The target is an SH3 domain-containing protein from Flavobacteriaceae: MKKHILLIFLLNFGIGMAQTQVPFFEQIAFDFYRTEILPKKPAKNKIRIYKEIQPYKLTETPFWYPRCLEKIEIEEYDNSKHNVSNKTELNLDNIDQKDFKIKKYGKGNYPKLYVSQSLTLSENRILVVLKKVEKWSGIYYYIELDKKGKITNWCQDGYIE

The starting design is a 91-residue minibinder: DDFDEIFELLKDNRDEFIEIIDEYIDDPEKAEEKGAEFVNELLEEAGYKGLRVMIKYEPEDPDDEKIEFAIEVLPKDGDDPEFILYITIRR

A model of the two together, with the target as the first chain:
Amino acid sequence: MKKHILLIFLLNFGIGMAQTQVPFFEQIAFDFYRTEILPKKPAKNKIRIYKEIQPYKLTETPFWYPRCLEKIEIEEYDNSKHNVSNKTELNLDNIDQKDFKIKKYGKGNYPKLYVSQSLTLSENRILVVLKKVEKWSGIYYYIELDKKGKITNWCQDGYIE
Amino acid sequence: DDFDEIFELLKDNRDEFIEIIDEYIDDPEKAEEKGAEFVNELLEEAGYKGLRVMIKYEPEDPDDEKIEFAIEVLPKDGDDPEFILYITIRR
């Protein structure tokens, strides 16, 4: 009977390990941007891209008129800032070099694209924010995913200095 | 599509928008009204006849070196913005 106890233990260990897989939300959002958003907006200049994923606090979006956040309760958004991803780097192997220049963090000319760490807004709502920065303007891309990594919504806001 | 074209339209007309706002900087409701009039005219001239803007100006600190206007772009027959463009004035 000792073999049955060991088998039960091994099965429980394997089940626990399988349930810990978490999608790479930041990579999925970036790939969605480059394959679904960017082609509809021909770039005038190559976009400087950095492998470093931004800590969320450094890339917080303006709050007071968030079009795509309007269906997110304020308490839900405030709670999300404690549920950030631990991802630190994008995989840039598959980018189209006609669209992007890979640069050291923050370096290069405009436009620059920054990808933030994902936020878990609720059990099945994840937000990734991309910030495309020009010299005197910029665009925020708000990309929403479910917990399985499927894109469920996106929107954008802009600023002009 | 509409976002990109309107975003470029506002960038191209930023300085005139600022001139209009500056005339009424001490009268926030009037600045909002005149700013919205200007942008609505830009939208109609550019062919966006089904859209309108509302402008919100909420100065939080009278000593701030920058003032920000939220330009809400929405359907004429709706109350919900499709997107927001922010224009910043530094003083």

The site centers on a target strand running from Gln156 to Ile160. The binder's third strand pairs with it through backbone hydrogen bonds, while its first helix lays Phe3 and Phe7 over a patch that includes target Ile139 and Ile160. Around the edges, the binder meets target Lys41, Trp64, Arg67 and Glu161.

The structures here are models, so every effect on binding is a prediction, not a measurement. Each mutant is built from the best design so far and compared with it, and its substitutions carry forward only if it comes out ahead.

## Mutant 1

With Phe3Leu and Ile84Ala in place, predicted binding is far weaker than for the starting design. In the first helix, Phe3 rests on target Ile139, Gln156 and Asp157, and the smaller leucine keeps none of these contacts. In the loop before the third strand, position 84 loses its backbone hydrogen bonds to target Asp157 and Gly158. The binder shifts, and either substitution could be responsible.

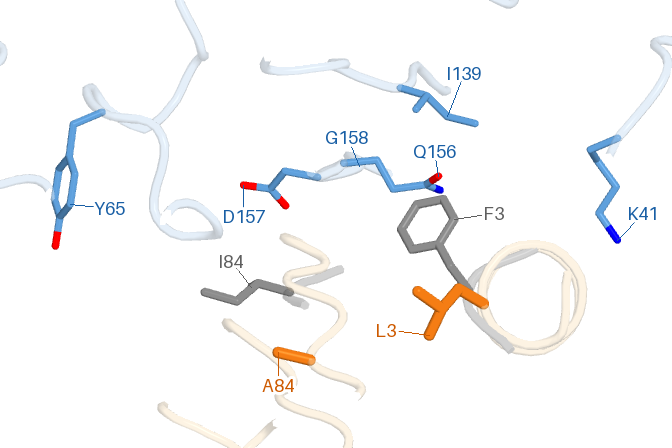
Phe3Leu and Ile84Ala near target Ile139, Gln156, Asp157 and Gly158, with old side chains in gray, new ones in orange and target residues in blue. Each close-up shows one of several predicted models, with close polar atoms joined by dashes; the description keeps to bonds found in a majority of the models.

## Mutant 2

Arg14Ile and Pro81Gln send predicted binding sharply down. Arg14, in the first helix, lies against target Ile160 and Glu161 and hydrogen-bonds to the latter's backbone. Isoleucine keeps only the Ile160 contact, since its side chain cannot donate a hydrogen bond. Loop residue Gln81 meets target Arg67 just as proline does, which makes losing the arginine the likelier cause.

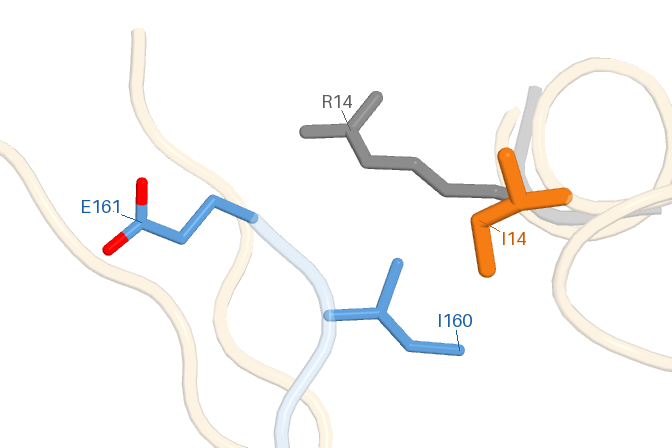
Arg14Ile beside target Ile160 and Glu161.

## Mutant 3

For Phe7Ile and Leu85Arg, the predicted direction is steeply downward. On the helix, isoleucine still reaches target Ile139 and Ile160 but misses Gly158, where the lack of a side chain leaves room for a flat ring. On the third strand, Arg85 also leaves target Gly158, settling against Gln156. The binder shifts and loses part of its strand pairing.

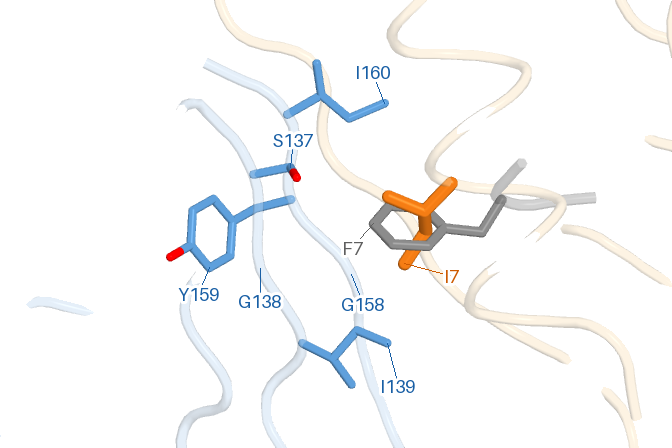
Phe7Ile among target Ile139, Gly158 and Ile160.

## Mutant 4

The mutant carrying Phe7Tyr, Lys11Val and Glu82Gln is modelled as a much weaker binder. Tyr7 gains hydrogen bonds to target Ser137 and the Gly138 backbone but leaves Ile160, perhaps a poor trade for that hydrophobic contact. Val11 still touches target Ile160, though valine is less suited to a helix than lysine. Loop position 82 gives up only a glancing contact with target Arg67.

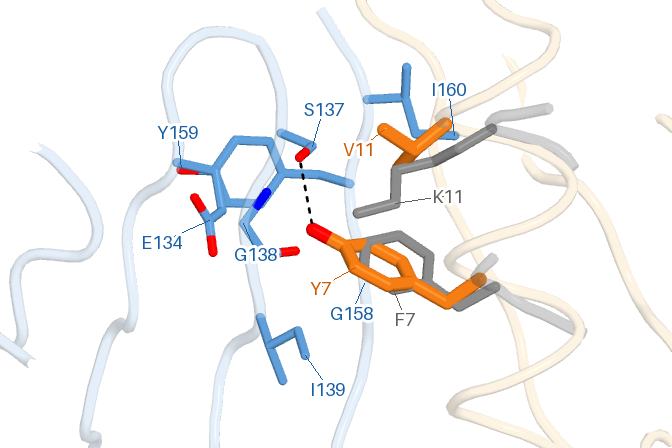
Phe7Tyr and Lys11Val near target Ser137, Gly138, Ile139 and Ile160.

## Mutant 5

If you make Asp61Gly and Phe83Asn, predicted binding goes up. Both sit in loops. Position 61 has no lasting target contact before or after, and Asn83 drops phenylalanine's faint contacts with target Arg67, Gln156 and Asp157.

The binder settles into a new pose, with Phe7 reaching target Ser137 and Tyr159 and Lys11 reaching Ser137, while binder residues 84 and 85 come away from Gly158. The loop changes may allow a better fit, though their shares cannot be separated. Both carry forward into the new best design so far.

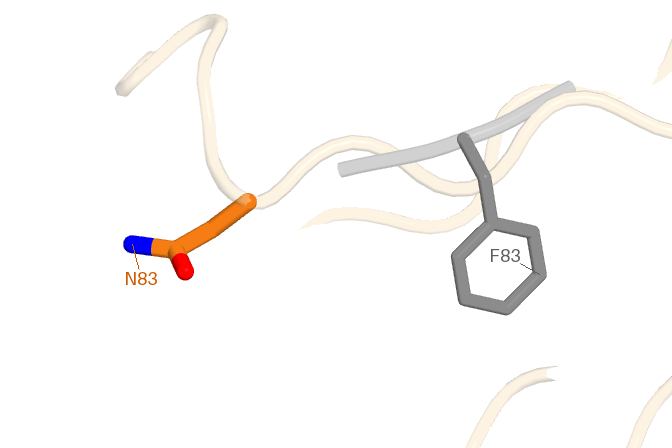
Phe83Asn, with the old binder laid onto the new pose and no target residue close enough to draw.

## Mutant 6

With Asp1Ser and Asp4Glu in place, predicted binding is weaker than for the best design so far. At the binder's tip, position 1 grazes target Lys41 either way. In the helix, Asp4 forms a salt bridge with that lysine, while the longer Glu4 merely leans on it. Keeping the charge is apparently not enough to keep the bridge.

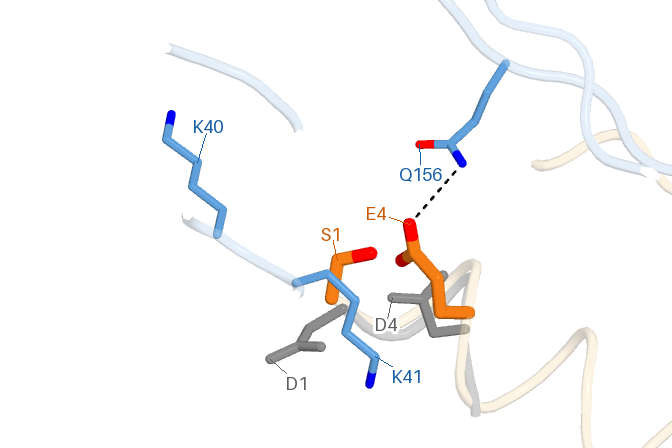
Asp1Ser and Asp4Glu near target Lys40 and Lys41.

## Mutant 7

Leu10Val and Ile87Val bring predicted binding down. Val10 in the helix sits more firmly on target Ile160 than leucine does, and Val87 in the third strand firms up contacts with Gly158 and Ile160. Elsewhere, binder Thr88 loses a hydrogen bond to target Arg67, and Lys11 leaves Ser137. Valine branches right next to the backbone, which helices tolerate poorly, so Val10 may cost more than it gains.

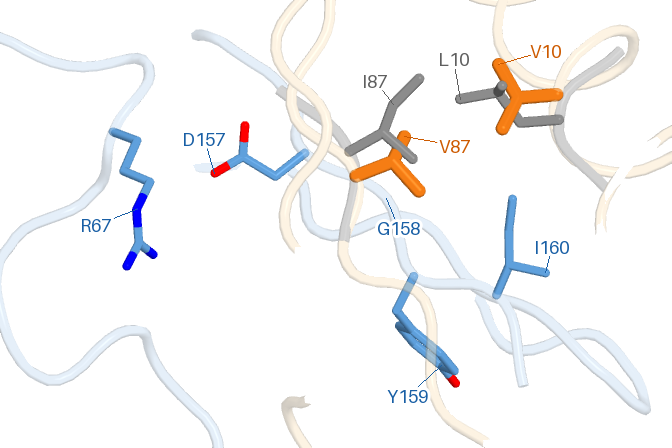
Leu10Val and Ile87Val near target Gly158 and Ile160.

## Mutant 8

For Asp2Val, Ile84Thr and Leu85Ile, the predicted direction is upward. These positions lie in the helix, a loop and the third strand, respectively, and none holds a steady target contact before or after. Binder Ile71 gains a backbone hydrogen bond to target Arg67, while Phe7 leaves Ser137 and Thr88 leaves Tyr159.

The contacts do not clearly explain the gain, although threonine and isoleucine favor extended backbones and might steady the strand. All three substitutions join the best design so far.

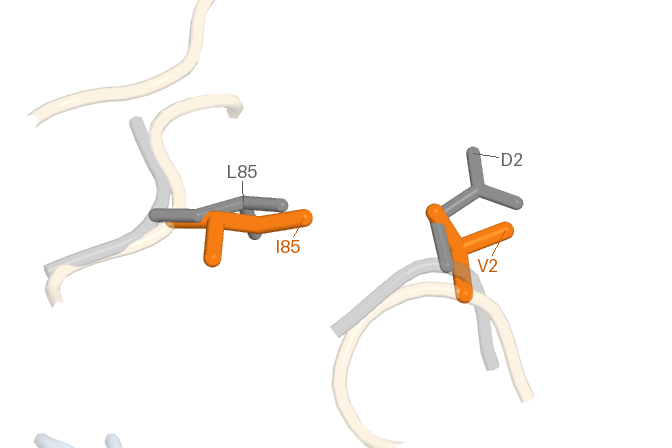
Asp2Val and Leu85Ile, with no target residue close enough to draw.

## Mutant 9

The Tyr86Asp and Arg90Asn mutant is modelled as a weaker binder. Both positions are on the third strand and keep their backbone pairing. Tyr86 covers target Arg67, Cys68 and Asp157, whereas aspartate contacts only Arg67, adding a salt bridge. Asn90 gives up packing on target Tyr159 and Glu161, and its Glu161 salt bridge becomes a hydrogen bond. The new charge pair seems unable to repay the lost coverage.

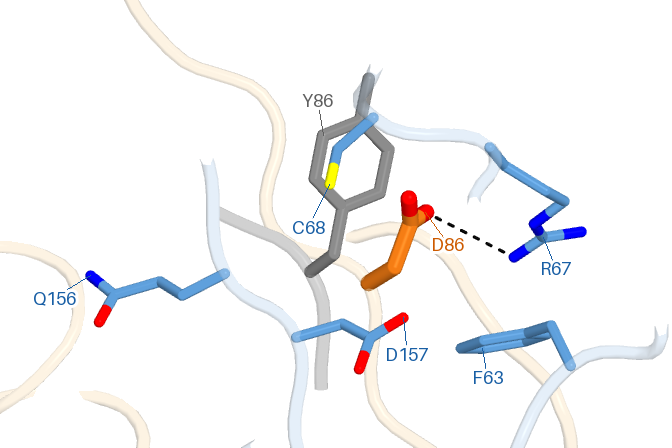
Tyr86Asp near target Arg67, Cys68 and Asp157.

## Mutant 10

If you make Asp4Glu and Asp80Lys, predicted binding falls a long way. Glu4 abandons target Lys41 and only brushes Ile139. Loop position 80 has no steady target contact with either charge, but binder Ile71 loses its bond to target Arg67. The missing salt bridge plausibly contributes, and the charge reversal may act indirectly.

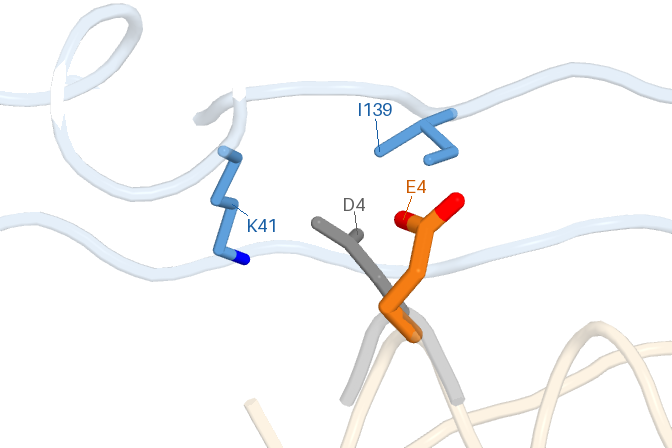
Asp4Glu with target Lys41 and Ile139.

## Mutant 11

With Leu10Ile and Ile87Glu in place, predicted binding is much weaker. Ile10 presses on target Ile160 but, like valine, is branched next to the helix backbone. Glu87 keeps the backbone hydrogen bond to target Arg67 and loses the packing on Ile160. A carboxylate is probably a poor neighbor for that hydrophobic side chain and the acidic Asp157 nearby.

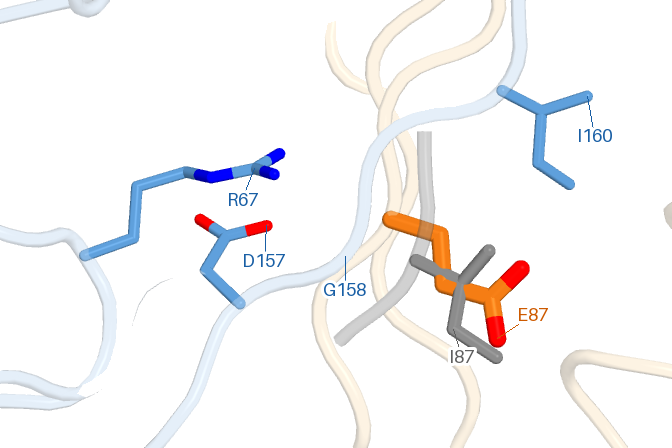
Ile87Glu near target Arg67, Asp157, Gly158 and Ile160.

## Mutant 12

Asp4Glu, Pro81Val and Arg90Pro push predicted binding far down. The pose shifts, and Glu4 swaps the salt bridge with target Lys41 for one with Lys132, plus a hydrogen bond to Tyr141. Loop residue Val81 just grazes target Cys68. Pro90 loses all of arginine's hold on target Tyr159, Ile160 and Glu161. Proline has no backbone NH to donate, so it likely breaks the end of the strand pairing.

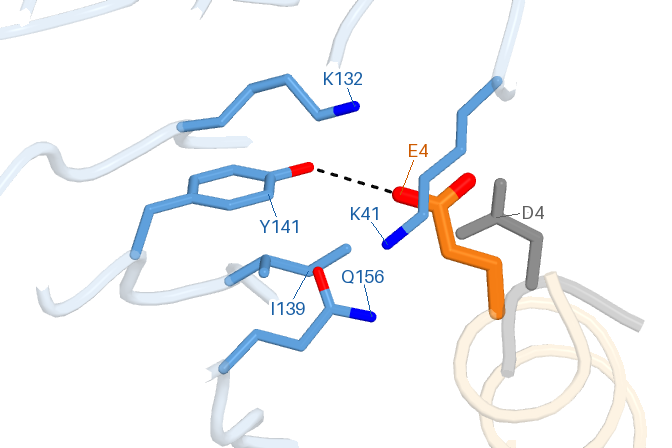
Asp4Glu among target Lys41, Lys132, Ile139 and Tyr141.

## Mutant 13

For Asp1Ser, Glu8Asp and Leu10Val, the predicted direction is sharply downward. In the best design so far, Asp1 forms a salt bridge with target Lys41, which neutral serine cannot do. Position 8 stays clear of the target, and Val10 again meets Ile160. Aspartate and valine are both poorer helix formers than the residues they replace, which may be why binder Phe7 slips off target Ile139.

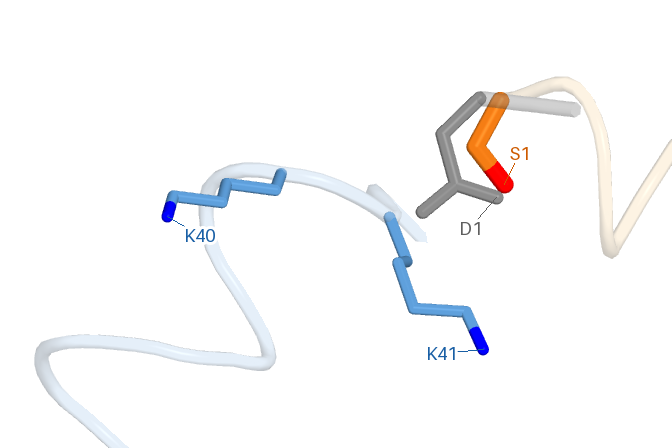
Asp1Ser beside target Lys40 and Lys41.

## Mutant 14

The mutant with Asp4Glu and Glu5Asp is modelled as a weaker binder. These helix neighbors trade side chains, leaving the net charge unchanged. Position 5 makes no steady target contact either way, while Glu4 again loses target Lys41 and only skims Ile139. This suggests that the exact placement of the charge matters.

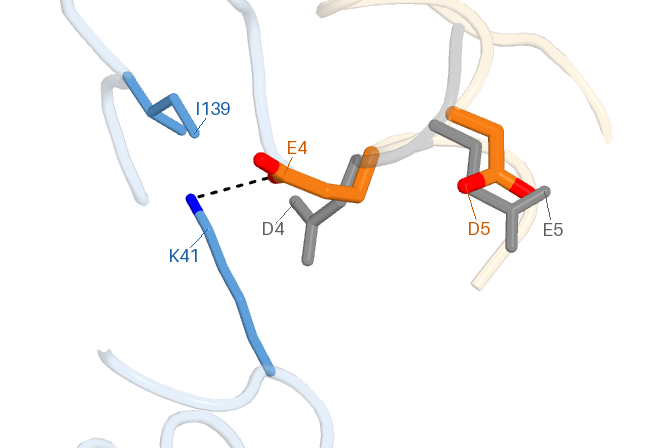
Asp4Glu and Glu5Asp, with target Lys41 and Ile139.

## Mutant 15

If you make Asp63Phe and Arg90Lys, predicted binding stays about where it is. Loop position 63 remains away from the target. Lys90 preserves the backbone bond to target Ile160 and the packing on Tyr159 and Glu161. Its salt bridge to Glu161 is gone, but binder Lys66 forms one instead, possibly compensating.

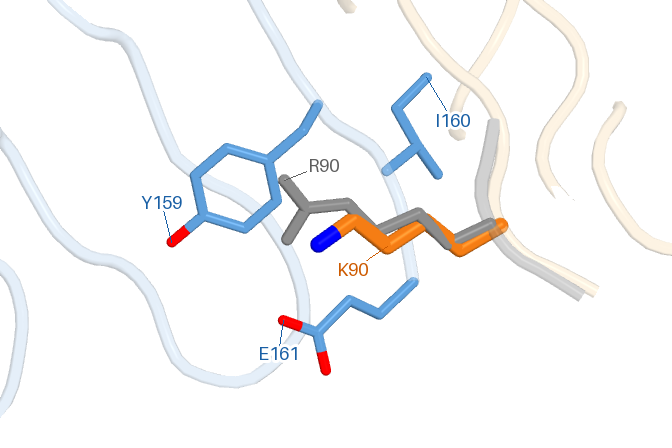
Arg90Lys beside target Tyr159, Ile160 and Glu161.

## Mutant 16

With Leu10Phe and Arg90Gln in place, predicted binding is about the same as for the best design so far. Phe10 only brushes target Ile160, as leucine does. Gln90 loses the Glu161 salt bridge and the Tyr159 contact, yet keeps its backbone bond to target Ile160 and still lies against Glu161. A positive charge here therefore looks dispensable.

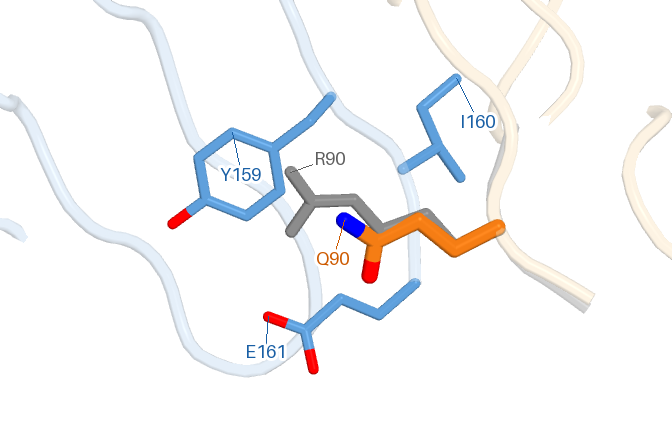
Arg90Gln beside target Tyr159, Ile160 and Glu161.

## Mutant 17

Pro62Ser, Ile87Tyr and Ile89Val leave predicted binding roughly flat. Loop position 62 stays off the target. On the third strand, Tyr87 keeps the backbone bond to target Arg67 and moves its packing from Ile160 to Gly158, while Val89 holds on to Ile160. Both are uncharged and comfortable in strands, which may explain the tolerance.

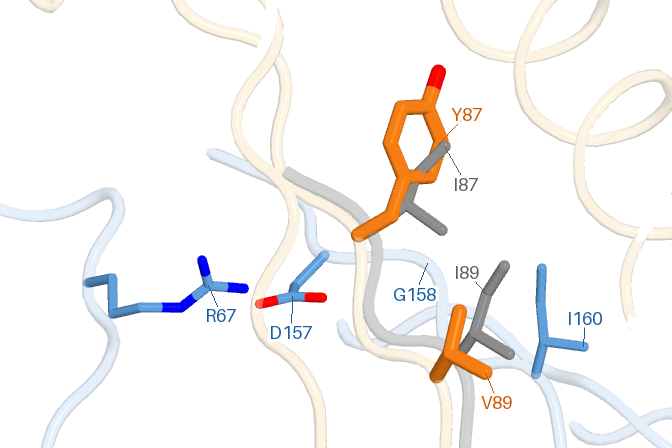
Ile87Tyr and Ile89Val near target Arg67, Gly158 and Ile160.

## Mutant 18

For Asp1Trp, Lys11Tyr and Asp63Leu, the predicted direction is steeply downward. Trp1 forfeits the salt bridge to target Lys41 and finds no replacement. In the helix, Tyr11 adds target Trp136 to lysine's contacts with Ser137 and Ile160, but neighboring binder Arg14 stops packing on Glu161. Loop residue Leu63 only skims target Tyr140. The added hydrophobic bulk apparently does not make up for these losses.

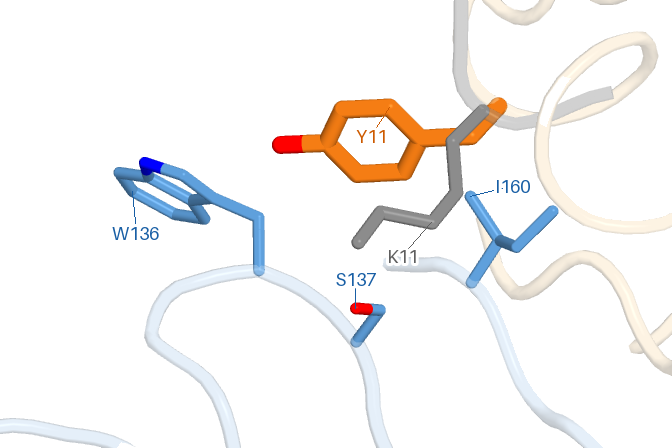
Lys11Tyr near target Trp136, Ser137 and Ile160.

## What this target wants

The best design overall is mutant 8, which carries Asp2Val, Asp61Gly, Phe83Asn, Ile84Thr and Leu85Ile. It is predicted to bind better than the starting design, with a confidently modelled interface: DVFDEIFELLKDNRDEFIEIIDEYIDDPEKAEEKGAEFVNELLEEAGYKGLRVMIKYEPEGPDDEKIEFAIEVLPKDGDDPENTIYITIRR

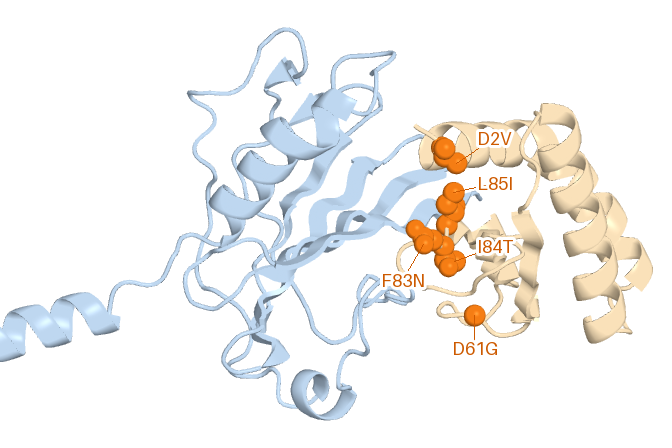
The whole final complex, with the target in pale blue, the binder in pale orange and side chains that differ from the start as orange spheres.

None of the retained substitutions makes a steady target contact, so they probably act through the binder's shape and pose. Because substitutions always come in groups, the preferences at single positions are inferences.

The predictions favor an unbroken binder strand from Tyr86 to Arg90, paired with target Gly158 and Ile160, with target Arg67 hydrogen-bonded alongside. That strand does best with a broad ring at 86, isoleucine or tyrosine at 87, and isoleucine or valine at 89. Position 90 accepts a long polar side chain, whether arginine, lysine or glutamine.

On the helix, the predictions favor phenylalanine at 3 and 7 to cover the patch around target Ile139 and Ile160, with Lys11 reaching Ser137 and Ile160 and Arg14 reaching the Glu161 backbone. At the binder's tip, they favor aspartates at 1 and 4 to pair with target Lys41.

The changes to avoid, going by the predictions, are glutamate at 4, valine or isoleucine at 10, acidic residues at 86 or 87, and proline at 90. An extra contact is a poor bargain here when it costs ring packing, strand pairing or a well-placed salt bridge.